# Mutating a nanobody against a Pseudomonas DUF6966 protein

The target is a DUF6966 domain-containing protein from an unclassified Pseudomonas, and the sequence used may be just one domain of it. The site is an almost entirely helical surface that includes the N-terminus. All structures and outcomes here are model predictions, and none came from an experiment.

Target sequence: MTKSISISATMIRMSALLRAGNKYEWAERLDQYRADLPHGYDFALSQIIGLYGGMGSLTDIVLYYDDQPLIDENNEFAELRTRLYELCMQH

Starting nanobody (VHH): EVQLVESGGGLVQPGGSLRLSCAASGFTIDEYLMAWFRQAPGKEREFVAESVDSDSTFYGASVVGRFTMSRDDSKNTVYLQMNSLRAEDTAVYYCAAVNVYSVNVEVDYWGQGTLVTVSS

The two are predicted to dock like this:
């Protein structure tokens, strides 16, 4: 199953963007869920999917630096967030 | 022209060791998630290890504790040190690369593979 490497790469870039936007706890959470992929793929996917939806979820994140939204980073993050969901839901 | 070229495969006895190399050309690996996969006859490709930098290396459950992946970005090469080899480690081992700044659904580059046979 080679899809896991694309999921991993997507999460790596998302974590980098989260750190650029001072969302360190979110970045660490994504890194931990990524670390779980090799040890329980289906369970790790369910955990990642669980980050979507509801107040305070992955979908609510807006990246800021010095009280300014990071426009390009937010656009890229939104694309990656959609891509990650698609990768996790594909059968 | 981009290439990933694996080397170091061969025949080894159970309990033995081998070190695989994957040399990249046509791109620099520093922006890439590098990975090792393996494929035994009649089976799907199985994740072995991945590394995005020297501090972030993950392993498949079947190899953790026995295999060590490393990368040398200055030599544009990744390695897989395989210890305590077992018959079930017999497979063709593939190197893979995915760009972390331009992530696609598919792996960007695959090597041609190197055969590892563990047999007494």
């Amino acid at each position: 199953m080679t899809k896991s490497i694309s999921i991993s790469a997507t999460m790596i870039r998302m974590s980098a963007l989260l750190r650029a936007g001072n969302k360190y706890e979110w970045a660490e959470r994504l890194d931990q869920y990524r670390a779980d992929l090799p040890h329980g793929y289906d369970f790790a996917l369910s955990q990642i999917i669980g980050l979507y939806g509801g107040m305070g979820s992955l979908t609510d994140i807006v990246l800021y630096y010095d009280d300014q939204p990071l426009i390009d980073e937010n656009n890229e993050f939104a694309e990656l967030r959609t891509r990650l969901y698609e990768l996790c839901m594909q059968h | 022209e981009v290439q990933l070229v694996e080397s170091g495969g061969g025949l080894v006895q159970p309990g033995g060791s081998l070190r695989l190399s994957c040399a990249a050309s046509g791109f620099t690996i520093d922006e890439y998630l590098m990975a090792w996969f393996r494929q035994a006859p009649g089976k799907e490709r199985e994740f072995v290890a991945e590394s995005v930098d020297s501090d972030s290396t993950f392993y498949g459950a079947s190899v953790v504790g026995r295999f060590t992946m490393s990368r040398d970005d200055s030599k544009n090469t990744v390695y897989l040190q395989m210890n305590s080899l077992r018959a079930e480690d017999t497979a063709v081992y593939y190197c893979a690369a995915v760009n972390v700044y331009s992530v696609n659904v598919e792996v960007d580059y695959w090597g041609q593979g190197t055969l590892v046979t563990v047999s007494s």

Numbering runs sequentially along each chain and follows no antibody scheme. Every mutant was made from the incumbent, the best binder at that point, and compared with it.

## 1. Position 52

Changing the binder's valine 52 to proline, in CDR2, was predicted to be strongly deleterious. Val52 had packed against the target's Ile12, but the mutant could not be placed with confidence. Proline restricts the backbone and lacks an amide hydrogen, so it may have distorted this segment.

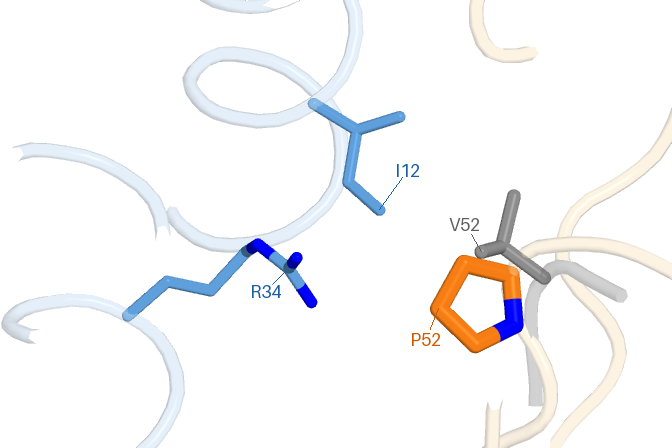
Valine 52 to proline near Ile12 and Arg34, with the old side chain gray, the new one orange and target residues blue. In every panel, a dashed line is a polar contact in that particular model; the text goes by what most predictions agree on, which may be fewer bonds.

## 2. Position 103

Valine 103 to phenylalanine, in CDR3, ranked lower. The valine had only grazed the target's Arg83, whereas the ring lay against its Glu76. An acidic residue was probably a poor partner for the extra hydrophobic surface.

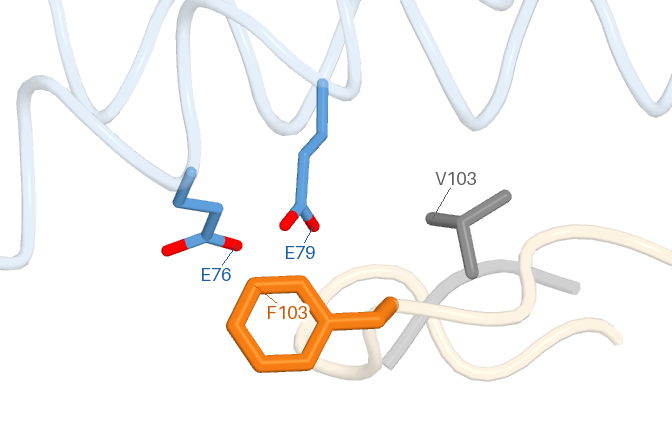
Valine 103 to phenylalanine near target Glu76 and Glu79, with the old binder laid onto the new pose.

## 3. Position 101

Computed binding went down with tyrosine 101 to arginine. This CDR3 ring had rested on the target's Arg13. Its replacement brought two positive charges together, presumably trading useful packing for repulsion.

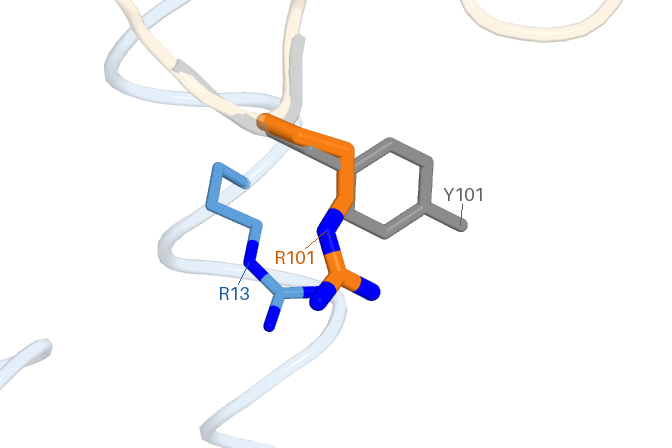
Tyrosine 101 to arginine beside target Arg13.

## 4. Position 33

Leucine 33 to isoleucine underperformed badly in silico. From CDR1, Leu33 had fitted against Ile5, Ser8, Ala9 and Ile12 of the target's first helix. Its isomer, which branches nearer the backbone, gave no reliable complex, suggesting that shape mattered beyond hydrophobicity.

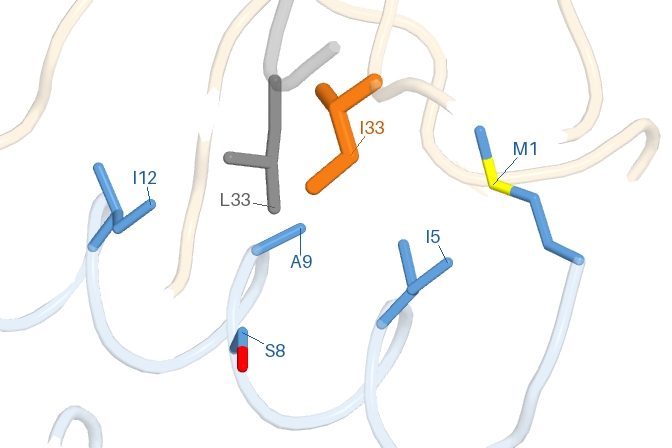
Leucine 33 to isoleucine with target Met1, Ile5, Ser8, Ala9 and Ile12.

## 5. Positions 33 and 52

Leucine 33 to arginine, combined with valine 52 to leucine, was far inferior by the score. Both original residues had contacted the target's Ile12, and the mutant's placement was uncertain. A charge on this largely apolar patch could have been costly, as could extra bulk at 52, but the effects were not separated.

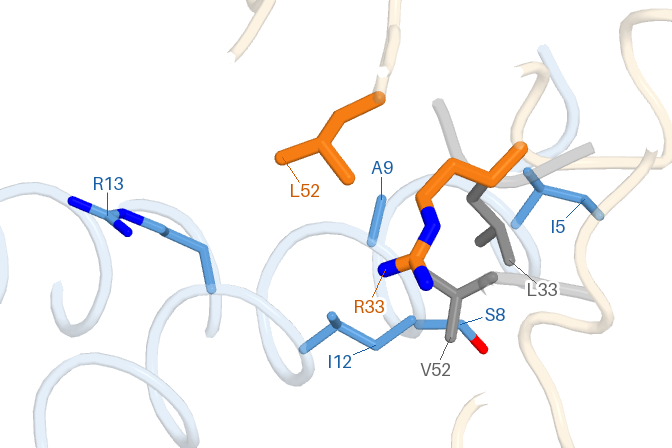
Leucine 33 to arginine and valine 52 to leucine with target Ile5, Ser8, Ala9, Ile12 and Arg13.

## 6. Position 100

Valine 100 to phenylalanine ranked much lower. This CDR3 valine had sat against the target's Ala9 and Ile12. No dependable binding mode emerged with the ring, perhaps for lack of room.

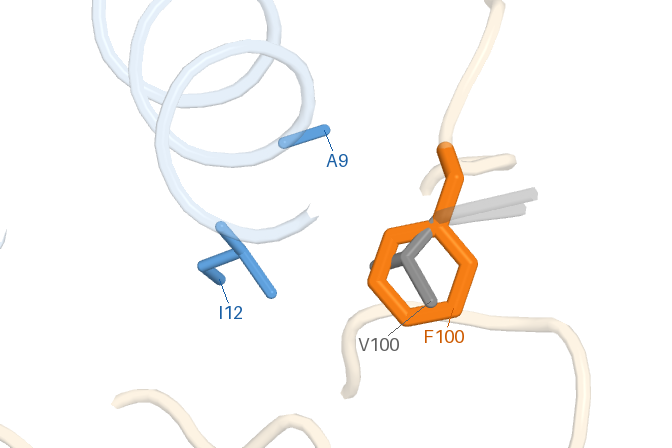
Valine 100 to phenylalanine beside target Ala9 and Ile12.

## 7. Position 100

With valine 100 to arginine, computed binding fell sharply. Again no trustworthy complex replaced the packing on the target's Ala9 and Ile12. Arginine and phenylalanine share little except being large, which pointed to a size limit.

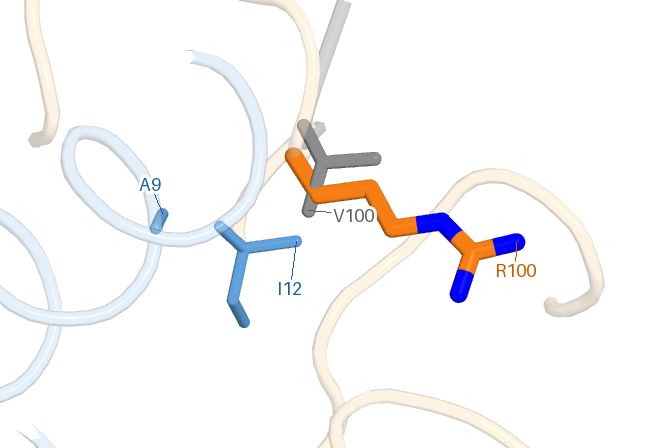
Valine 100 to arginine near target Ala9 and Ile12, with the mutant laid onto the earlier pose.

## 8. Position 106

Glutamate 106 to leucine, also in CDR3, was predicted to be highly deleterious. The glutamate had merely brushed the target's Ser6, yet the model could not settle the mutant on the target. So slight a contact did not explain the result.

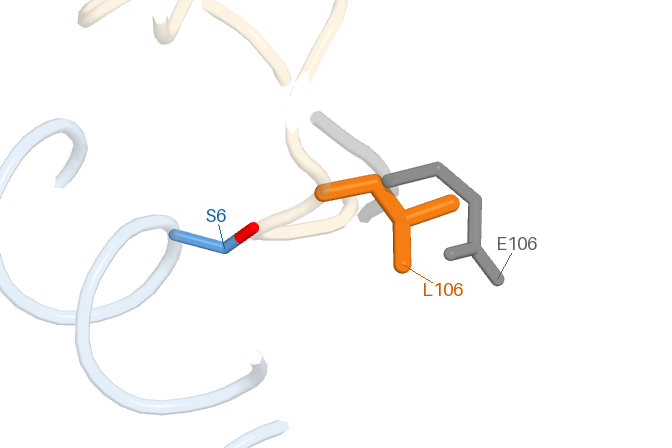
Glutamate 106 to leucine near target Ser6, with the mutant laid onto the earlier pose.

## 9. Positions 56 and 59

Serine 56 to threonine together with tyrosine 59 to leucine, both in CDR2, outperformed the incumbent in silico and was carried forward. Ser56 had hydrogen-bonded to the target's Arg34, which Thr56 only skimmed. Either residue at 59 made marginal contact with the target's Pro38 and His39. The contacts did not account for the gain, and neither mutation could be credited from this mutant alone.

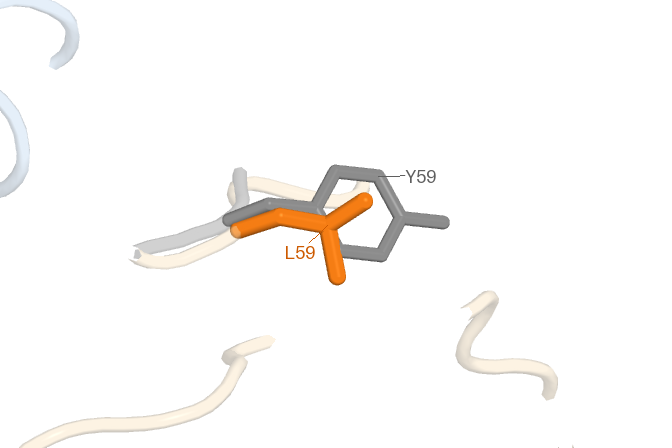
Tyrosine 59 to leucine, with no target residue close enough to be drawn.

## 10. Position 59

Reverting leucine 59 to tyrosine, with Thr56 kept, ranked far lower. Contact with the target's Pro38 and His39 stayed marginal, while the binder's Arg45 lost its packing on the target's Thr2. This isolated Leu59 as valuable alongside Thr56, possibly through an indirect effect on the binder's shape.

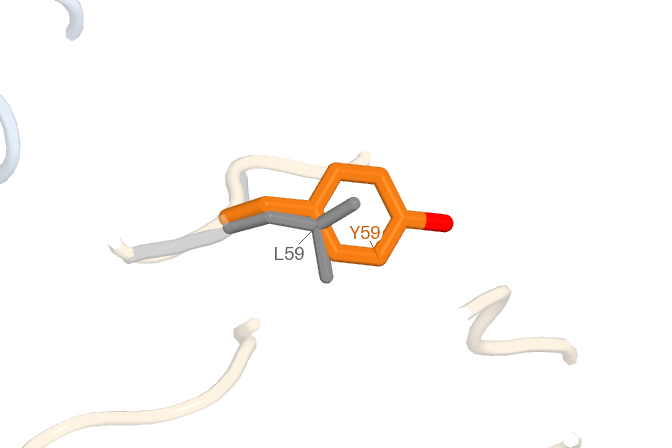
Leucine 59 to tyrosine, with no target residue within drawing range.

## 11. Positions 33 and 59

A mutant carrying leucine 33 to proline and leucine 59 to arginine was markedly inferior by the score. No credible complex was obtained. Proline could hardly have reproduced Leu33's fit along the target's first helix, though arginine at the peripheral position 59 may also have contributed.

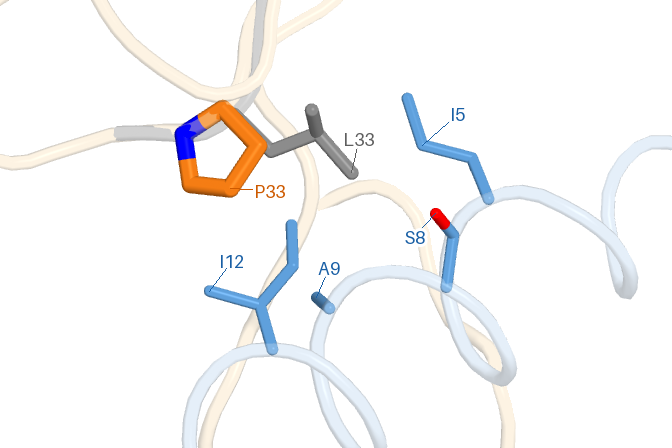
Leucine 33 to proline near target Ile5, Ser8, Ala9 and Ile12, with the mutant laid onto the earlier pose.

## 12. Position 33

Leucine 33 to tryptophan sent computed binding steeply down. The model found no convincing arrangement for an indole where leucine had met the target's Ile5, Ser8, Ala9 and Ile12. Taken with the isoleucine, arginine and proline mutants, this suggested a spot closely matched to leucine's shape.

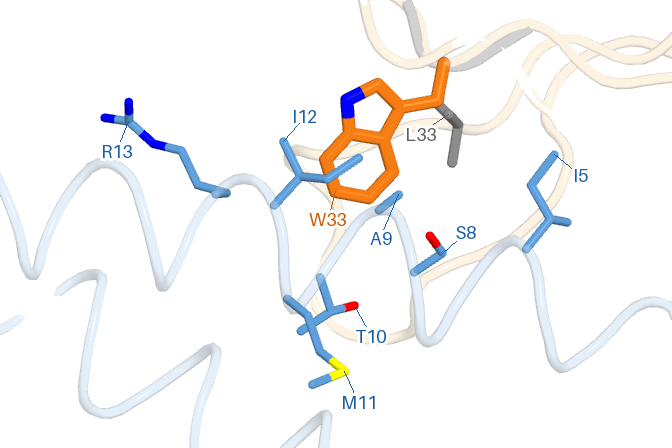
Leucine 33 to tryptophan near target Ile5 and Ser8 through Arg13, with the mutant laid onto the earlier pose.

## 13. Position 58

Phenylalanine 58 to tryptophan, in CDR2, underperformed by a wide margin in silico. Phe58 had lain across the target's Arg34 and Ala35. The mutant's position was unresolved, plausibly because the larger ring system crowded that helix.

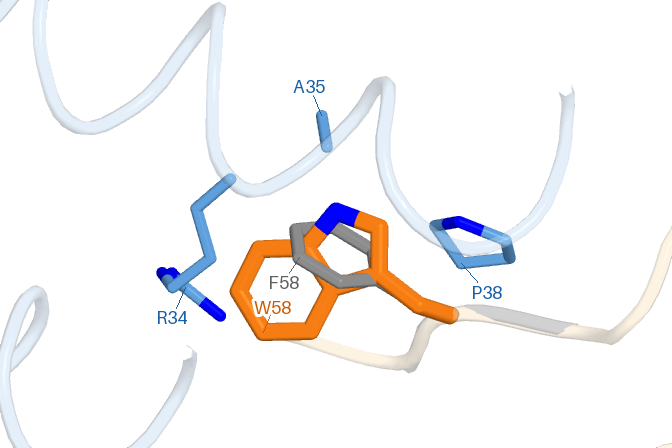
Phenylalanine 58 to tryptophan near target Arg34, Ala35 and Pro38, with the mutant laid onto the earlier pose.

## 14. Position 105

Valine 105 to proline, in CDR3, was predicted to be beneficial, and the mutant became the incumbent. The backbone hydrogen bond to the target's Ser6 survived, while packing shifted from its Arg83 and Leu87 to its Ala9 and Thr10. Proline may have stiffened the loop in a suitable conformation.

Elsewhere, the binder's Asn104 gained packing and a hydrogen bond with the target's Arg83, and the binder's Glu50 reached the target's Ile5. Arg45 lost its packing on the target's Thr2, so that loss was unlikely to explain mutant 10.

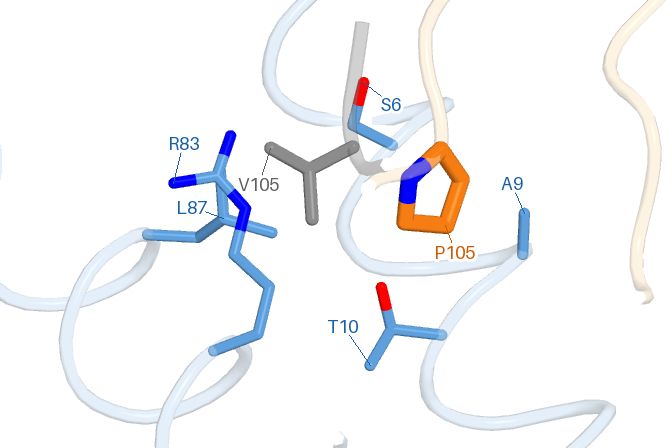
Valine 105 to proline with target Ser6, Ala9, Thr10, Arg83 and Leu87.

## 15. Position 59

Leucine 59 to tyrosine, now with Pro105 present, ranked lower. Both side chains only grazed the target's Pro38 and His39, and the binder's Val100 actually gained packing on the target's Ala9. The preference for leucine held, still unexplained by the contacts.

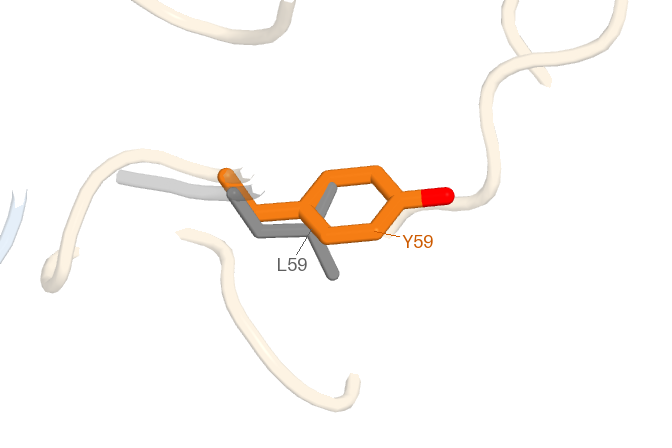
Leucine 59 to tyrosine, with no target residue near enough to be shown.

## 16. Position 50

Computed binding dropped heavily with glutamate 50 to glutamine, in CDR2. Glu50 had packed on the target's Ile5, hydrogen-bonded to its Ser8 and formed a salt bridge with its Arg34. Glutamine is similar in size but neutral, and it yielded no reliable complex, implicating the lost charge.

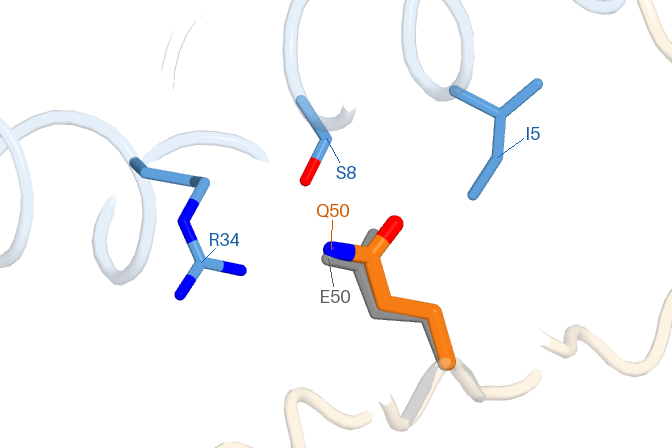
Glutamate 50 to glutamine near target Ile5, Ser8 and Arg34, with the mutant laid onto the earlier pose.

## 17. Position 58

Phenylalanine 58 to leucine was superior by the score and was kept. Leucine preserved the packing on the target's Arg34 and Ala35. The binder's Ala61 gained contact with the target's His39, while Val100 lost the target's Ile12. Given the tryptophan result, a smaller side chain probably let this edge seat more comfortably.

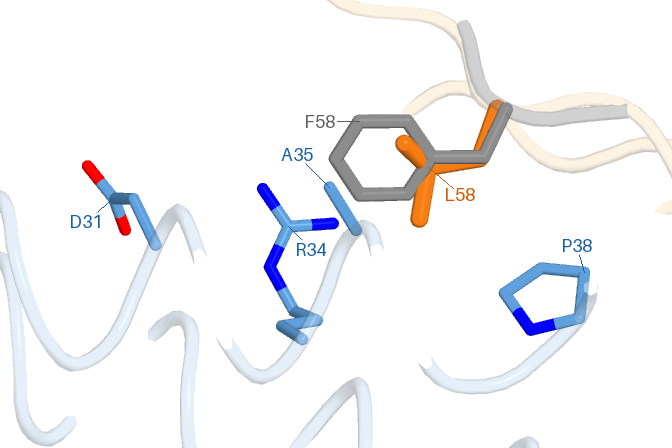
Phenylalanine 58 to leucine with target Asp31, Arg34, Ala35 and Pro38.

## The resulting design

Mutant 17 was the best overall, ranking far above the start with a confidently predicted interface. It carried serine 56 to threonine, phenylalanine 58 to leucine, tyrosine 59 to leucine and valine 105 to proline.

Final sequence: EVQLVESGGGLVQPGGSLRLSCAASGFTIDEYLMAWFRQAPGKEREFVAESVDSDTTLLGASVVGRFTMSRDDSKNTVYLQMNSLRAEDTAVYYCAAVNVYSVNPEVDYWGQGTLVTVSS

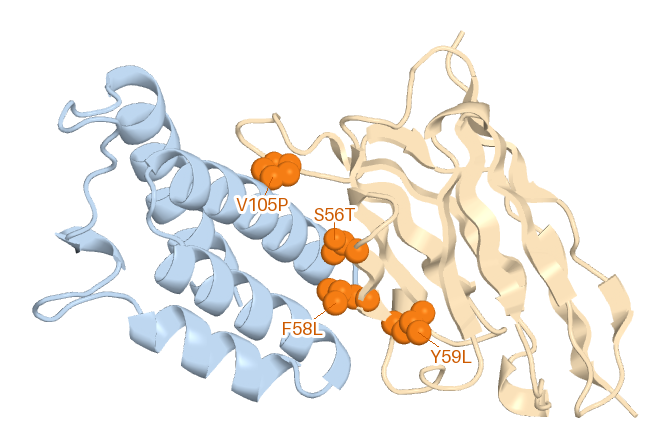
The final complex, with the target pale blue, the binder pale orange and side chains that differ from the start as orange spheres.

## What this target wants

The predictions favored compact hydrophobic residues against the target's Ile5, Ala9 and Ile12, centered on the binder's Leu33 with Val52 and Val98 alongside. Framework residues extended the interface: Phe37 and Trp110 met the target's Thr2, Phe47 its Pro38, and the Arg45 backbone its Met1.

Near the target's Arg34, the model preferred the binder's negative Glu50 and a modest hydrophobe, Leu58. It also favored Tyr101 against the target's Arg13 and Pro105 against its Ala9 and Thr10. Leu59, Val100 and Glu106 appeared worth keeping despite little direct contact.

The predictions argued against reshaping position 33, enlarging 58 or 100, putting proline at 52 or phenylalanine at 103, placing positive charge beside the target's Arg13, or neutralizing Glu50.